An antibody Fv against a SoFic-like C-terminal domain

The target is a bacterial adenylyltransferase SoFic-like C-terminal domain-containing protein.

Target sequence: MLEGISQTAQQTIDLIGQIRELMQHTKHRMRDECPKIYRQELLNNLFNHPYTKIEFVMEDLAVSRITATKYLDELASIGLLDKTKVGRSNFYINTPLMALFLERA

Starting Fv, with the heavy chain (HC) and light chain (LC) each numbered sequentially: VH: EVKLQQSGAELVKPGASVKLSCTASGFTFRNSSIHWVKQRPGQGLEWIGRINPVSRNAKYDPKFQGKATITVDMYSNIAYLRLTSLTSEDTAVYYCGRTGIYYPLDLWGAGTTVTVSS VL: DIELTQSPSSVPVTLGESVSISCRSSTSLFLGDGNGSLYWFLQRPGQSPQLLIYYASNRFSGVSDRFSGSGSGTDFTLRISRVEAGDFGVYYCLQRFDGLYTFGSGTKLEIK

Predicted complex (target, then binder):
């Protein structure tokens, strides 16, 4: 029992560390390749869930739909997000982050 | 395994054009940008430019504007470098490299030698 | 355009000794978290370049702890302790601000 709990706790600590490392690398790449759109709030939005969408960015950053779309499309254009249509909505997948969570499944 | 395979050596005449290829194995271009780097004999590395495969957005060092064109075929996982109006200054080894999310240029091809000879 | 100036251009070194290589940027590469946006590569004779150091001071996977990077802002240093035969070649610094990559002029490490 205690060994099983300790192993699960260590796996969670490892995942948190991997997410922090990915976030650090994403931050640096945004600042290097998209400095004009980089904001800490945008980076935070990309890591709230393994996906984001225009409405989330509008809310989190308090920007127009046009501006939110511009930000997400630019991030997709440099390969940080995968733009995918689900029904009538566009979703922007943080694929490396999604992969970290799916490893746990 | 993950690698970049570059096309073979080219011997070309001044004024001609050449198109070099760089094929990804073990990964797809979708999450990467593909870069081209020039190295003349006995000289340092010169960054030519890169392409983002999804957007097909290319960015170049100003010195190579008009000289180099970078394109990509995502279905075949091949990136291309086209060089035009070749001169002896274009005689060099041309490397392709990958930049992913984590590290810049963490994977390189073996290079393609282009020799411009009259 | 950001320029990267490396010094020295060449340095002869005896096996087992330590050496430092300098890279100076024409503009600050500071990232705001104590790191610099500067990278180091080694190109051994007849080989493609390989990444050694990222964010000024972090060793890439598989890189010996004999290599250490330091610096921030405009001045960066790569130190190689206990130089081995496999360390000879040309060292390049790299920056990528605004998506424009620039290599430094290169520093050749050669046997004395």
């Amino acid at each position: 029992m205690l060994e099983g709990i300790s192993q699960t706790a260590q796996q969670t600590i490892d995942l948190i560390g991997q997410i922090r490392e990915l976030m650090q690398h994403t931050k640096h790449r945004m600042r290097d390749e998209c400095p004009k759109i980089y904001r800490q709030e945008l980076l935070n939005n990309l890591f709230n869930h393994p996906y984001t969408k225009i409405e989330f960015v509008m809310e989190d950053l308090a920007v127009s739909r046009i501006t939110a779309t511009k930000y997400l499309d630019e991030l997709a254009s440099i390969g940080l997000l995968d733009k995918t249509k689900v029904g009538r909505s566009n979703f922007y997948i943080n694929t490396p982050l999604m992969a970290l969570f799916l490893e746990r499944a | 395994e993950v690698k970049l395979q570059q096309s073979g050596a080219e011997l070309v005449k001044p004024g001609a054009s050449v198109k070099l290829s760089c094929t990804a194995s073990g990964f797809t271009f979708r999450n990467s940008s593909i870069h081209w780097v020039k190295q003349r004999p006995g000289q340092g590395l010169e960054w030519i430019g890169r392409i983002n495969p999804v957007s097909r957005n290319a960015k170049y060092d100003p010195k190579f504007q008009g000289k180099a064109t970078i394109t990509v075929d995502m279905y075949s996982n091949i990136a291309y470098l086209r060089l035009t109006s070749l001169t002896s200054e274009d005689t060099a080894v041309y490397y392709c490299g990958r930049t992913g999310i984590y590290y810049p240029l963490d994977l390189w091809g073996a290079g393609t030698t282009v020799t411009v000879s009259s | 355009d950001i320029e990267l100036t490396q010094s020295p251009s060449s340095v002869p070194v005896t096996l087992g000794e330590s050496v430092s290589i300098s890279c100076r940027s024409s503009t600050s590469l500071f990232l705001g978290d104590g790191n610099g946006s500067l990278y180091w590569f080694l190109q051994r004779p007849g080989q493609s370049p390989q990444l050694l150091i990222y964010y000024a001071s972090n060793r890439f996977s598989g890189v010996s702890d004999r290599f250490s990077g330091s610096g921030s802002g405009t001045d960066f240093t790569l130190r190689i302790s206990r130089v081995e035969a496999g360390d000879f070649g040309v060292y390049y610094c790299l920056q990528r601000f605004d998506g424009l990559y620039t290599f430094g002029s290169g520093t050749k490490l050669e046997i004395k």

The structures and effects described here all come from a prediction model, and real binding may differ.

1. The swap LC F30E ranked lower than the starting design. LC Phe30, in CDR-L1, had only grazed the target's Arg31, and with glutamate there the model could not place the Fv with confidence. So faint a contact does not explain the drop. The ring may have helped shape the loop, whose next residue, LC Leu31, lay against the target's His28. The starting sequence remained the working design.

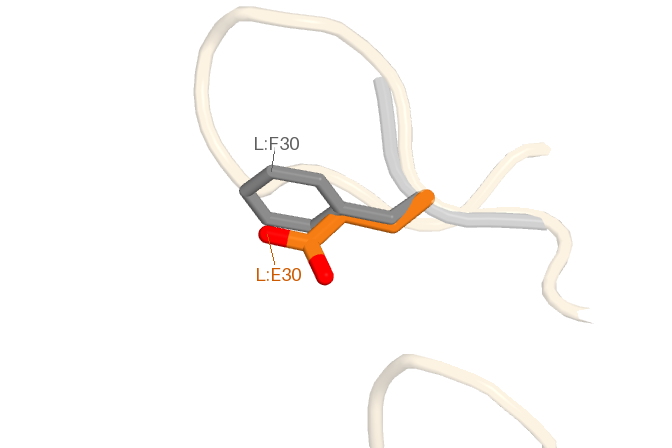
LC F30E overlaid on the earlier pose, with the old side chain gray and the new one orange; target residues, blue in these close-ups, are too distant to appear here. Only one of the repeated predictions is pictured each time, with dashes for its possible hydrogen bonds; the text follows the consensus of the predictions, so the two can differ.

2. HC Y103E + LC F97H ranked far lower and was dropped. HC Tyr103, in CDR-H3, had rested on the target's His25, while LC Phe97, in CDR-L3, made only passing contact with the target's Asp32. The mutant had no reliable pose. Trading a ring for a carboxylate near a helix face that also carries the target's Glu21 could have been costly, but two aromatics went at once and their shares cannot be separated.

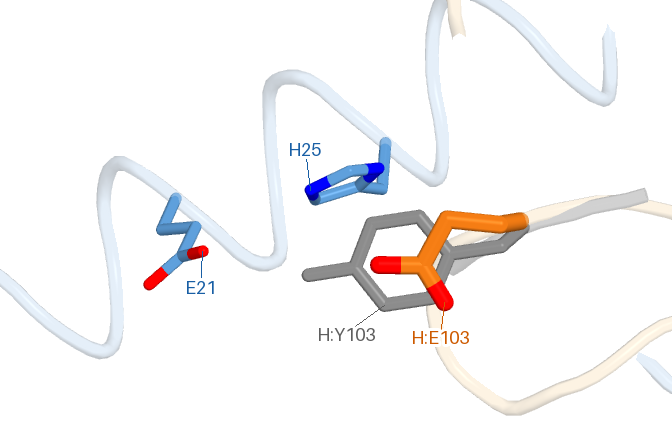
HC Y103E overlaid on the earlier pose, beside target Glu21 and His25.

3. With LC R96H, the Fv ranked far higher, and this mutant became the working design. LC Arg96, in CDR-L3, had formed a salt bridge with the target's Asp32. The histidine still packed against that aspartate and hydrogen-bonded to it, but the pose shifted. HC Arg50 now supplied the salt bridge to Asp32, HC Ser33 bonded to the target's Glu33, and the backbone of HC Asn31 bonded to its Arg29. Three contacts were given up: the salt bridge from HC Arg30 to target Asp82, the bond from HC Ser55 to the backbone of target Ser77, and the packing of HC Tyr102 on target Leu22. The shorter side chain probably let the heavy chain settle around the target's acidic pair, so the benefit seems to have come from reseating the Fv as a whole.

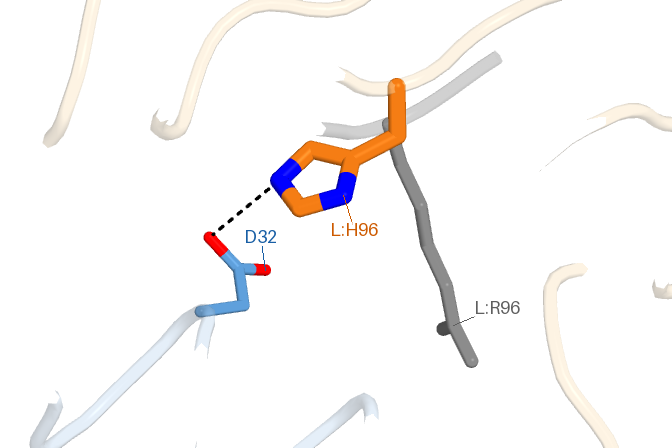
LC R96H at target Asp32, with the old binder overlaid on the new pose.

4. HC R30W + S32D fell far down the ranking, leaving the working design unchanged. Both positions lie in CDR-H1. HC Arg30 had by now only skimmed the target's Ile78, Gly79 and Asp82, and HC Ser32 had brushed its Arg29. An aspartate near that arginine might look attractive, yet no trustworthy complex emerged. Those light contacts say little about why, though either the bulky indole or the new charge could have disturbed HC Asn31 between them.

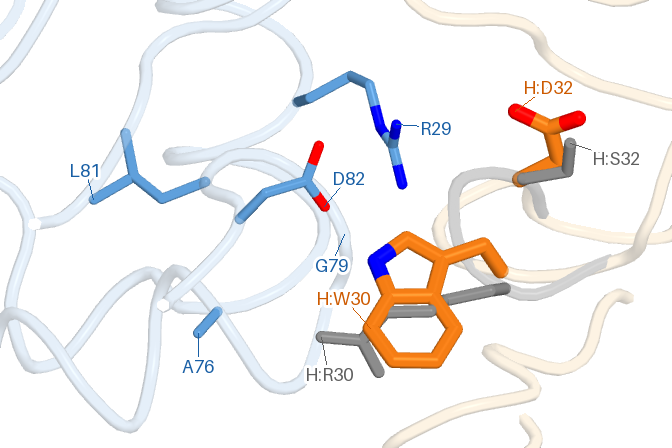
HC R30W + S32D overlaid on the earlier pose, near target Arg29, Gly79 and Asp82.

5. The CDR-H3 mutant HC G100A + Y103R ranked far lower and was not kept. HC Gly100 had hydrogen-bonded through its backbone to the target's His25, which HC Tyr103 touched only lightly in the shifted pose. The model found no dependable placement for the mutant. Where a main chain comes that close to the target, even a methyl group may be too much, though the arginine could equally have been responsible.

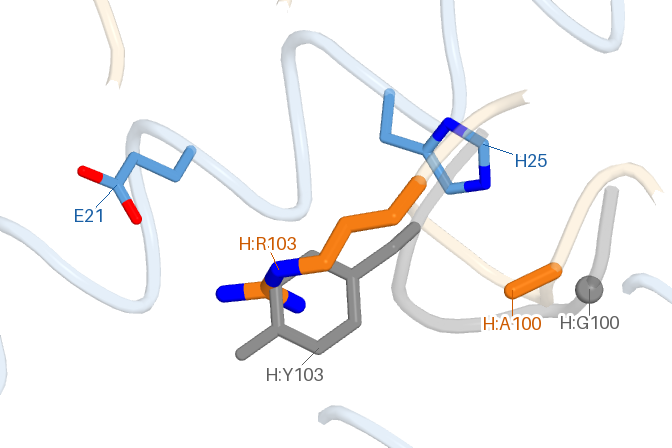
HC G100A + Y103R overlaid on the earlier pose, with target Glu21 and His25.

6. For HC R50G + N52R, the ranking was far lower, and the working design stood. These swaps removed two well-connected CDR-H2 side chains. HC Arg50 had held the target's Asp32 by both a salt bridge and a bond to its backbone. HC Asn52 had bonded to the target's Glu33 and to the backbone of Ile78, against which it also packed. The mutant's pose was uncertain. Although the loop still carried an arginine, moving the charge two positions along apparently could not replace this precise polar arrangement.

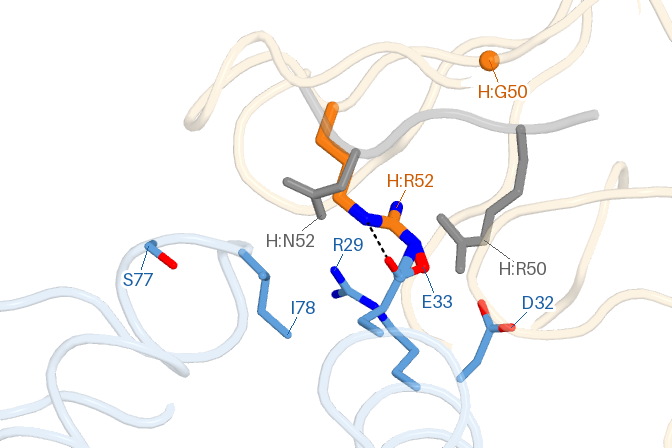
HC R50G + N52R, with target Arg29, Asp32, Glu33, Ser77 and Ile78.

7. LC Y55H ranked lower and was set aside. LC Tyr55, in CDR-L2, had lain across Gln24, His25 and His28 of the target helix and hydrogen-bonded to His25. The histidine still packed on Gln24 and His25 but lost both that bond and the contact with His28. Nearby, LC Asn58 switched its bond from target Gln24 to Glu21, LC Ser37 let go of target His28, and LC His96 stopped packing on target Asp32. The smaller ring was probably unable to span this stretch of helix as tyrosine had.

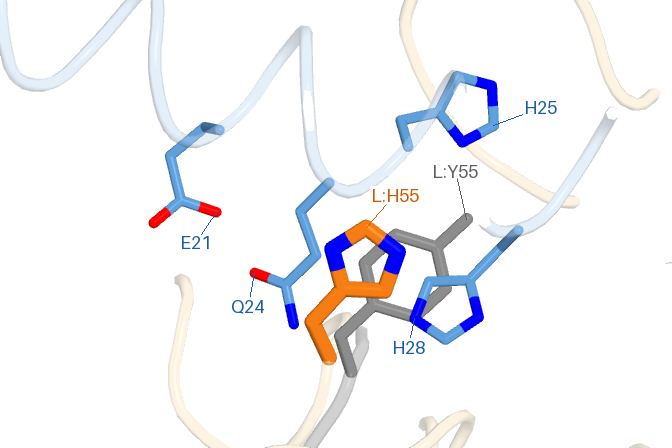
LC Y55H beside target Glu21, Gln24, His25 and His28.

8. LC G34D left the ranking about where it was. LC Gly34, in CDR-L1, had made no lasting contact with the target. The aspartate formed a salt bridge with the target's Lys27, and LC Leu31 gained packing on its Arg31. The charges were complementary, but an exposed ion pair often earns little more than it costs in lost hydration, which may be why the new contacts brought no advantage. The working design kept its glycine.

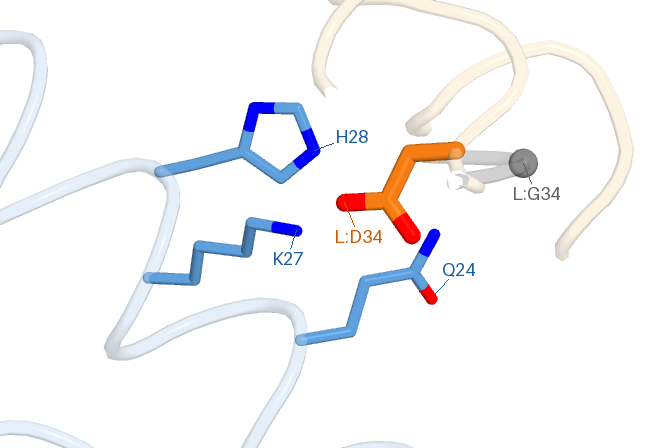
LC G34D with target Gln24, Lys27 and His28.

9. The pair HC Y103F + LC G99F ranked level with the working design and was not adopted. HC Phe103 grazed the target's His25 just as the tyrosine had, and LC Phe99, in CDR-L3, stayed as marginal to the target's Asp32 as the glycine. Unless the two effects cancelled, the hydroxyl at HC 103 was dispensable, and LC 99 had room for a large side chain but offered a phenyl ring nothing useful.

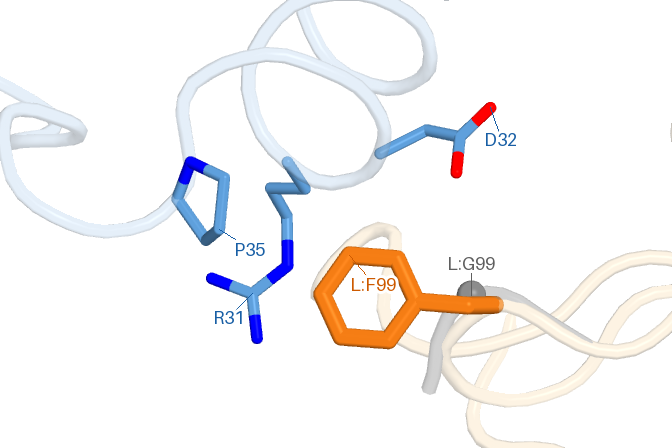
LC G99F near target Arg31, Asp32 and Pro35.

10. HC N52P + G100L ranked far below the working design, which was retained. HC Asn52 had tied CDR-H2 to the target's Glu33 and Ile78, and the backbone of HC Gly100 had tied CDR-H3 to its His25. No convincing pose survived the swaps. Proline cannot make the asparagine's side-chain hydrogen bonds, and leucine adds bulk where the loop ran close to the helix, so either could account for the result.

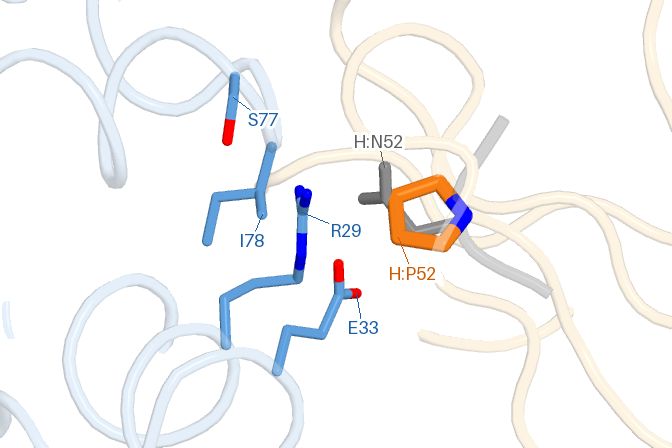
HC N52P with target Arg29, Glu33, Ser77 and Ile78.

11. LC Y55R ranked far lower and was discarded. With the tyrosine's packing on target Gln24, His25 and His28 removed, along with its bond to His25, the model no longer settled on a binding mode. Arginine has ample length and can donate hydrogen bonds, so reach alone seems not to be enough. Together with the milder loss for histidine, this suggests that the site favors a broad, neutral aromatic ring.

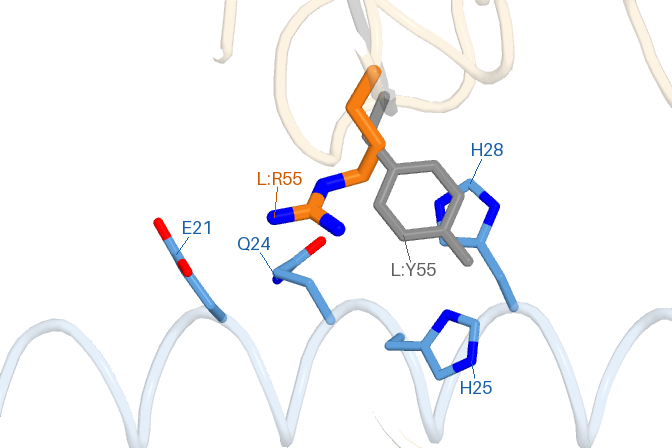
LC Y55R with target Glu21, Gln24, His25 and His28.

12. LC G34D + G99R ranked higher and became the working design. Neither glycine had offered the target much. LC Asp34 again formed a salt bridge with target Lys27, and this time it also hydrogen-bonded to Gln24 and His28 and packed on Gln24 and Lys27. LC Arg99 bonded to the backbone of target Asp32 and packed on Pro35, while LC His96 lost its hydrogen bond to Asp32. Since G34D alone had made no difference, the gain presumably needed the arginine, either for itself or because the two loops together gripped the helix better. G99R was not tested alone, so that question stayed open.

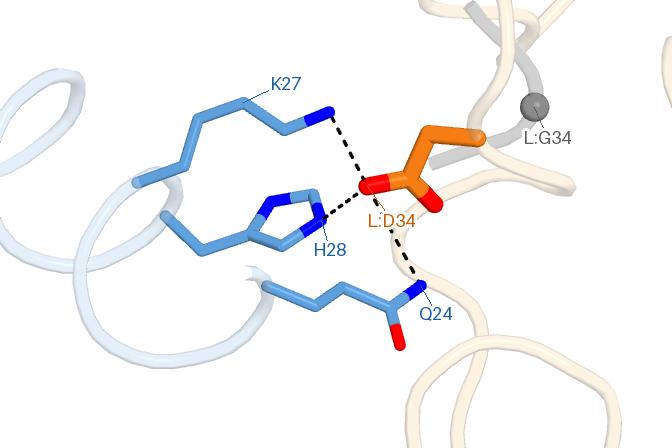
LC G34D, one swap of the pair, against target Gln24, Lys27 and His28.

13. The mutant HC R50Y + Y102I ranked far lower and went no further. HC Arg50 had provided the salt bridge and backbone bond to the target's Asp32, and HC Tyr102, in CDR-H3, had packed on its Pro96. The mutant could not be docked with any certainty. Tyrosine cannot supply the positive charge, and a branched isoleucine lacks the flat face that suits a proline ring. Both mutants lacking HC Arg50 had fared very poorly, which fits an important role for it, but each carried a second swap.

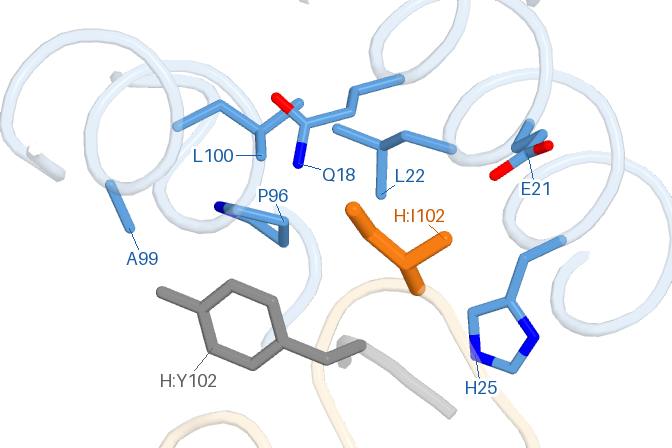
HC Y102I among target residues including Leu22, His25, Pro96 and Ala99.

14. HC Y103P came out lower in the ranking, so the tyrosine stayed. The proline actually packed on the target's His25, which HC Tyr103 had hardly reached. There were other gains, with HC Arg50 packing on target Glu33, HC Ile101 packing on target Leu22, and HC Ser55 making a main-chain bond with target Ser77. However, HC Thr99 came off the target's Arg29, HC Gly100 lost its backbone bond to His25, and HC Tyr102 left the target's Pro96. Proline probably reshaped CDR-H3, buying a local contact at the expense of the loop's existing fit.

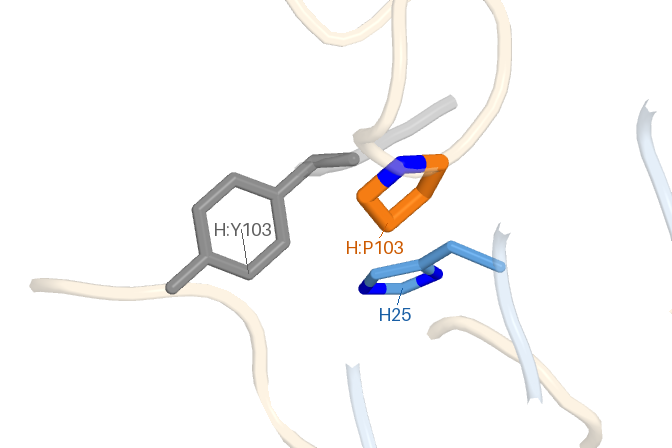
HC Y103P at target His25, with the old binder overlaid on the new pose.

15. Swapping in HC N52H gave a mutant that ranked lower and was not carried forward. The histidine kept the hydrogen bond to the target's Glu33 and packed on both Glu33 and Ile78, but it lacked the asparagine's bond to the Ile78 backbone. HC Val54 lost its packing on target Ser77 and LC Tyr101 its bond to target Asp32, while LC Asn58 picked up a contact with target Glu21. The compact amide seems better sized to bridge Glu33 and Ile78 without displacing its neighbors.

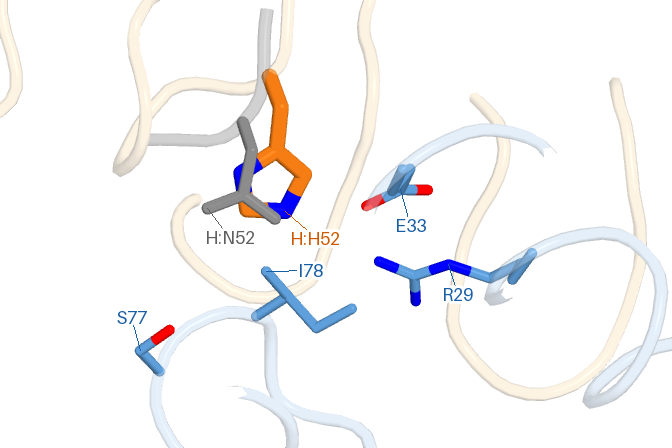
HC N52H with target Arg29, Glu33, Ser77 and Ile78.

16. LC Y55E + N58I ranked far lower, and the working design was unchanged. LC Tyr55 had covered the target's Gln24, His25 and His28, and LC Asn58 had hydrogen-bonded to Gln24. Without these two CDR-L2 side chains, the predicted pose was unreliable. Glutamate offers no aromatic surface, and the isoleucine side chain cannot hydrogen-bond. The result agreed with the other swaps at LC 55, although it did not isolate either change.

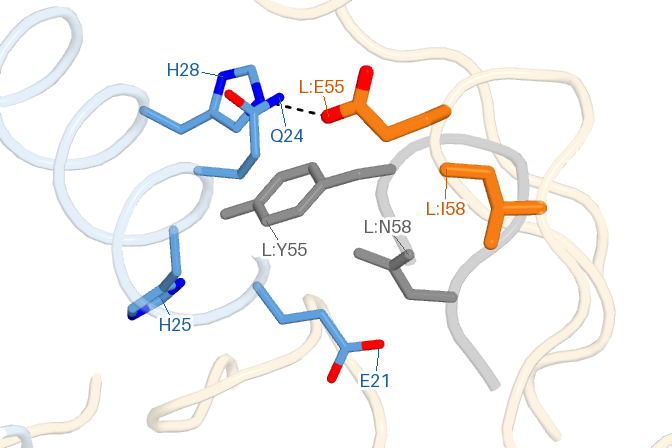
LC Y55E + N58I with target Glu21, Gln24, His25 and His28.

17. HC I101L ranked higher and took over as the working design. HC Ile101, in CDR-H3, had been packing on the target's Pro96, and the leucine reached both Pro96 and Leu80. HC Ser55 gained a main-chain bond with target Ser77, while HC Asn31 lost its packing on target Gly79. Leucine is the same size as isoleucine but branches one carbon farther out, which probably fitted this small hydrophobic patch better.

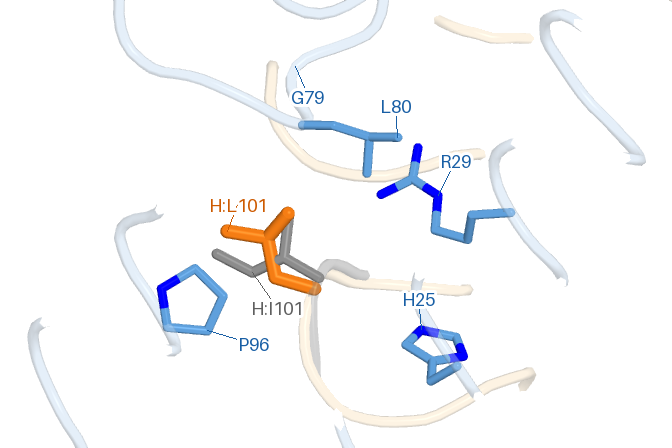
HC I101L with target His25, Arg29, Gly79, Leu80 and Pro96.

The best design carried HC I101L and LC G34D + R96H + G99R. It ranked far higher than the start, and its interface was predicted with confidence.

Final sequence: VH: EVKLQQSGAELVKPGASVKLSCTASGFTFRNSSIHWVKQRPGQGLEWIGRINPVSRNAKYDPKFQGKATITVDMYSNIAYLRLTSLTSEDTAVYYCGRTGLYYPLDLWGAGTTVTVSS VL: DIELTQSPSSVPVTLGESVSISCRSSTSLFLGDDNGSLYWFLQRPGQSPQLLIYYASNRFSGVSDRFSGSGSGTDFTLRISRVEAGDFGVYYCLQHFDRLYTFGSGTKLEIK

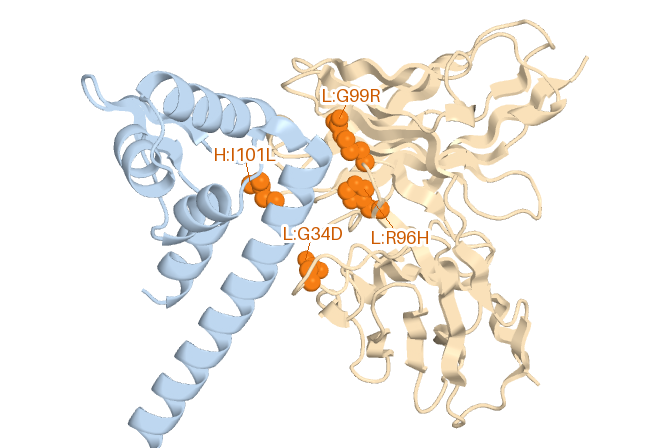
The final complex, with the target pale blue, the Fv pale orange and the side chains that differ from the start as orange spheres.

The predictions favor a binder that follows the target helix from Gln24 to Glu33 and meets its acidic end with well-placed polar groups. At the target's Asp32, they favor an arginine at HC 50 and a compact histidine rather than arginine at LC 96, with LC Tyr101 adding a hydrogen bond. The target's Glu33 is served by small polar side chains, HC Ser33 and HC Asn52, the latter also reaching the backbone of Ile78. Its Gln24, His25 and His28 are best covered by tyrosine at LC 55. An aspartate at LC 34 facing target Lys27 and an arginine at LC 99 beside target Pro35 were favored as a pair.

In CDR-H3, the predictions support keeping glycine at HC 100, whose backbone bonds to the target's His25 and Arg29, although it was never swapped alone. They favor leucine at HC 101 against target Leu80 and Pro96, and are consistent with keeping aromatic rings at HC 102 and 103. The swaps to avoid are histidine or a charged residue at LC 55, histidine at HC 52, proline at HC 103 and glutamate at LC 30. Removing HC Arg50, putting a charge at HC 103, or placing arginine or proline at HC 52 also looks risky, on evidence from double mutants only. Throughout, an added contact was no guarantee of a higher rank, and how the surrounding loops sat on the target seemed to matter as much.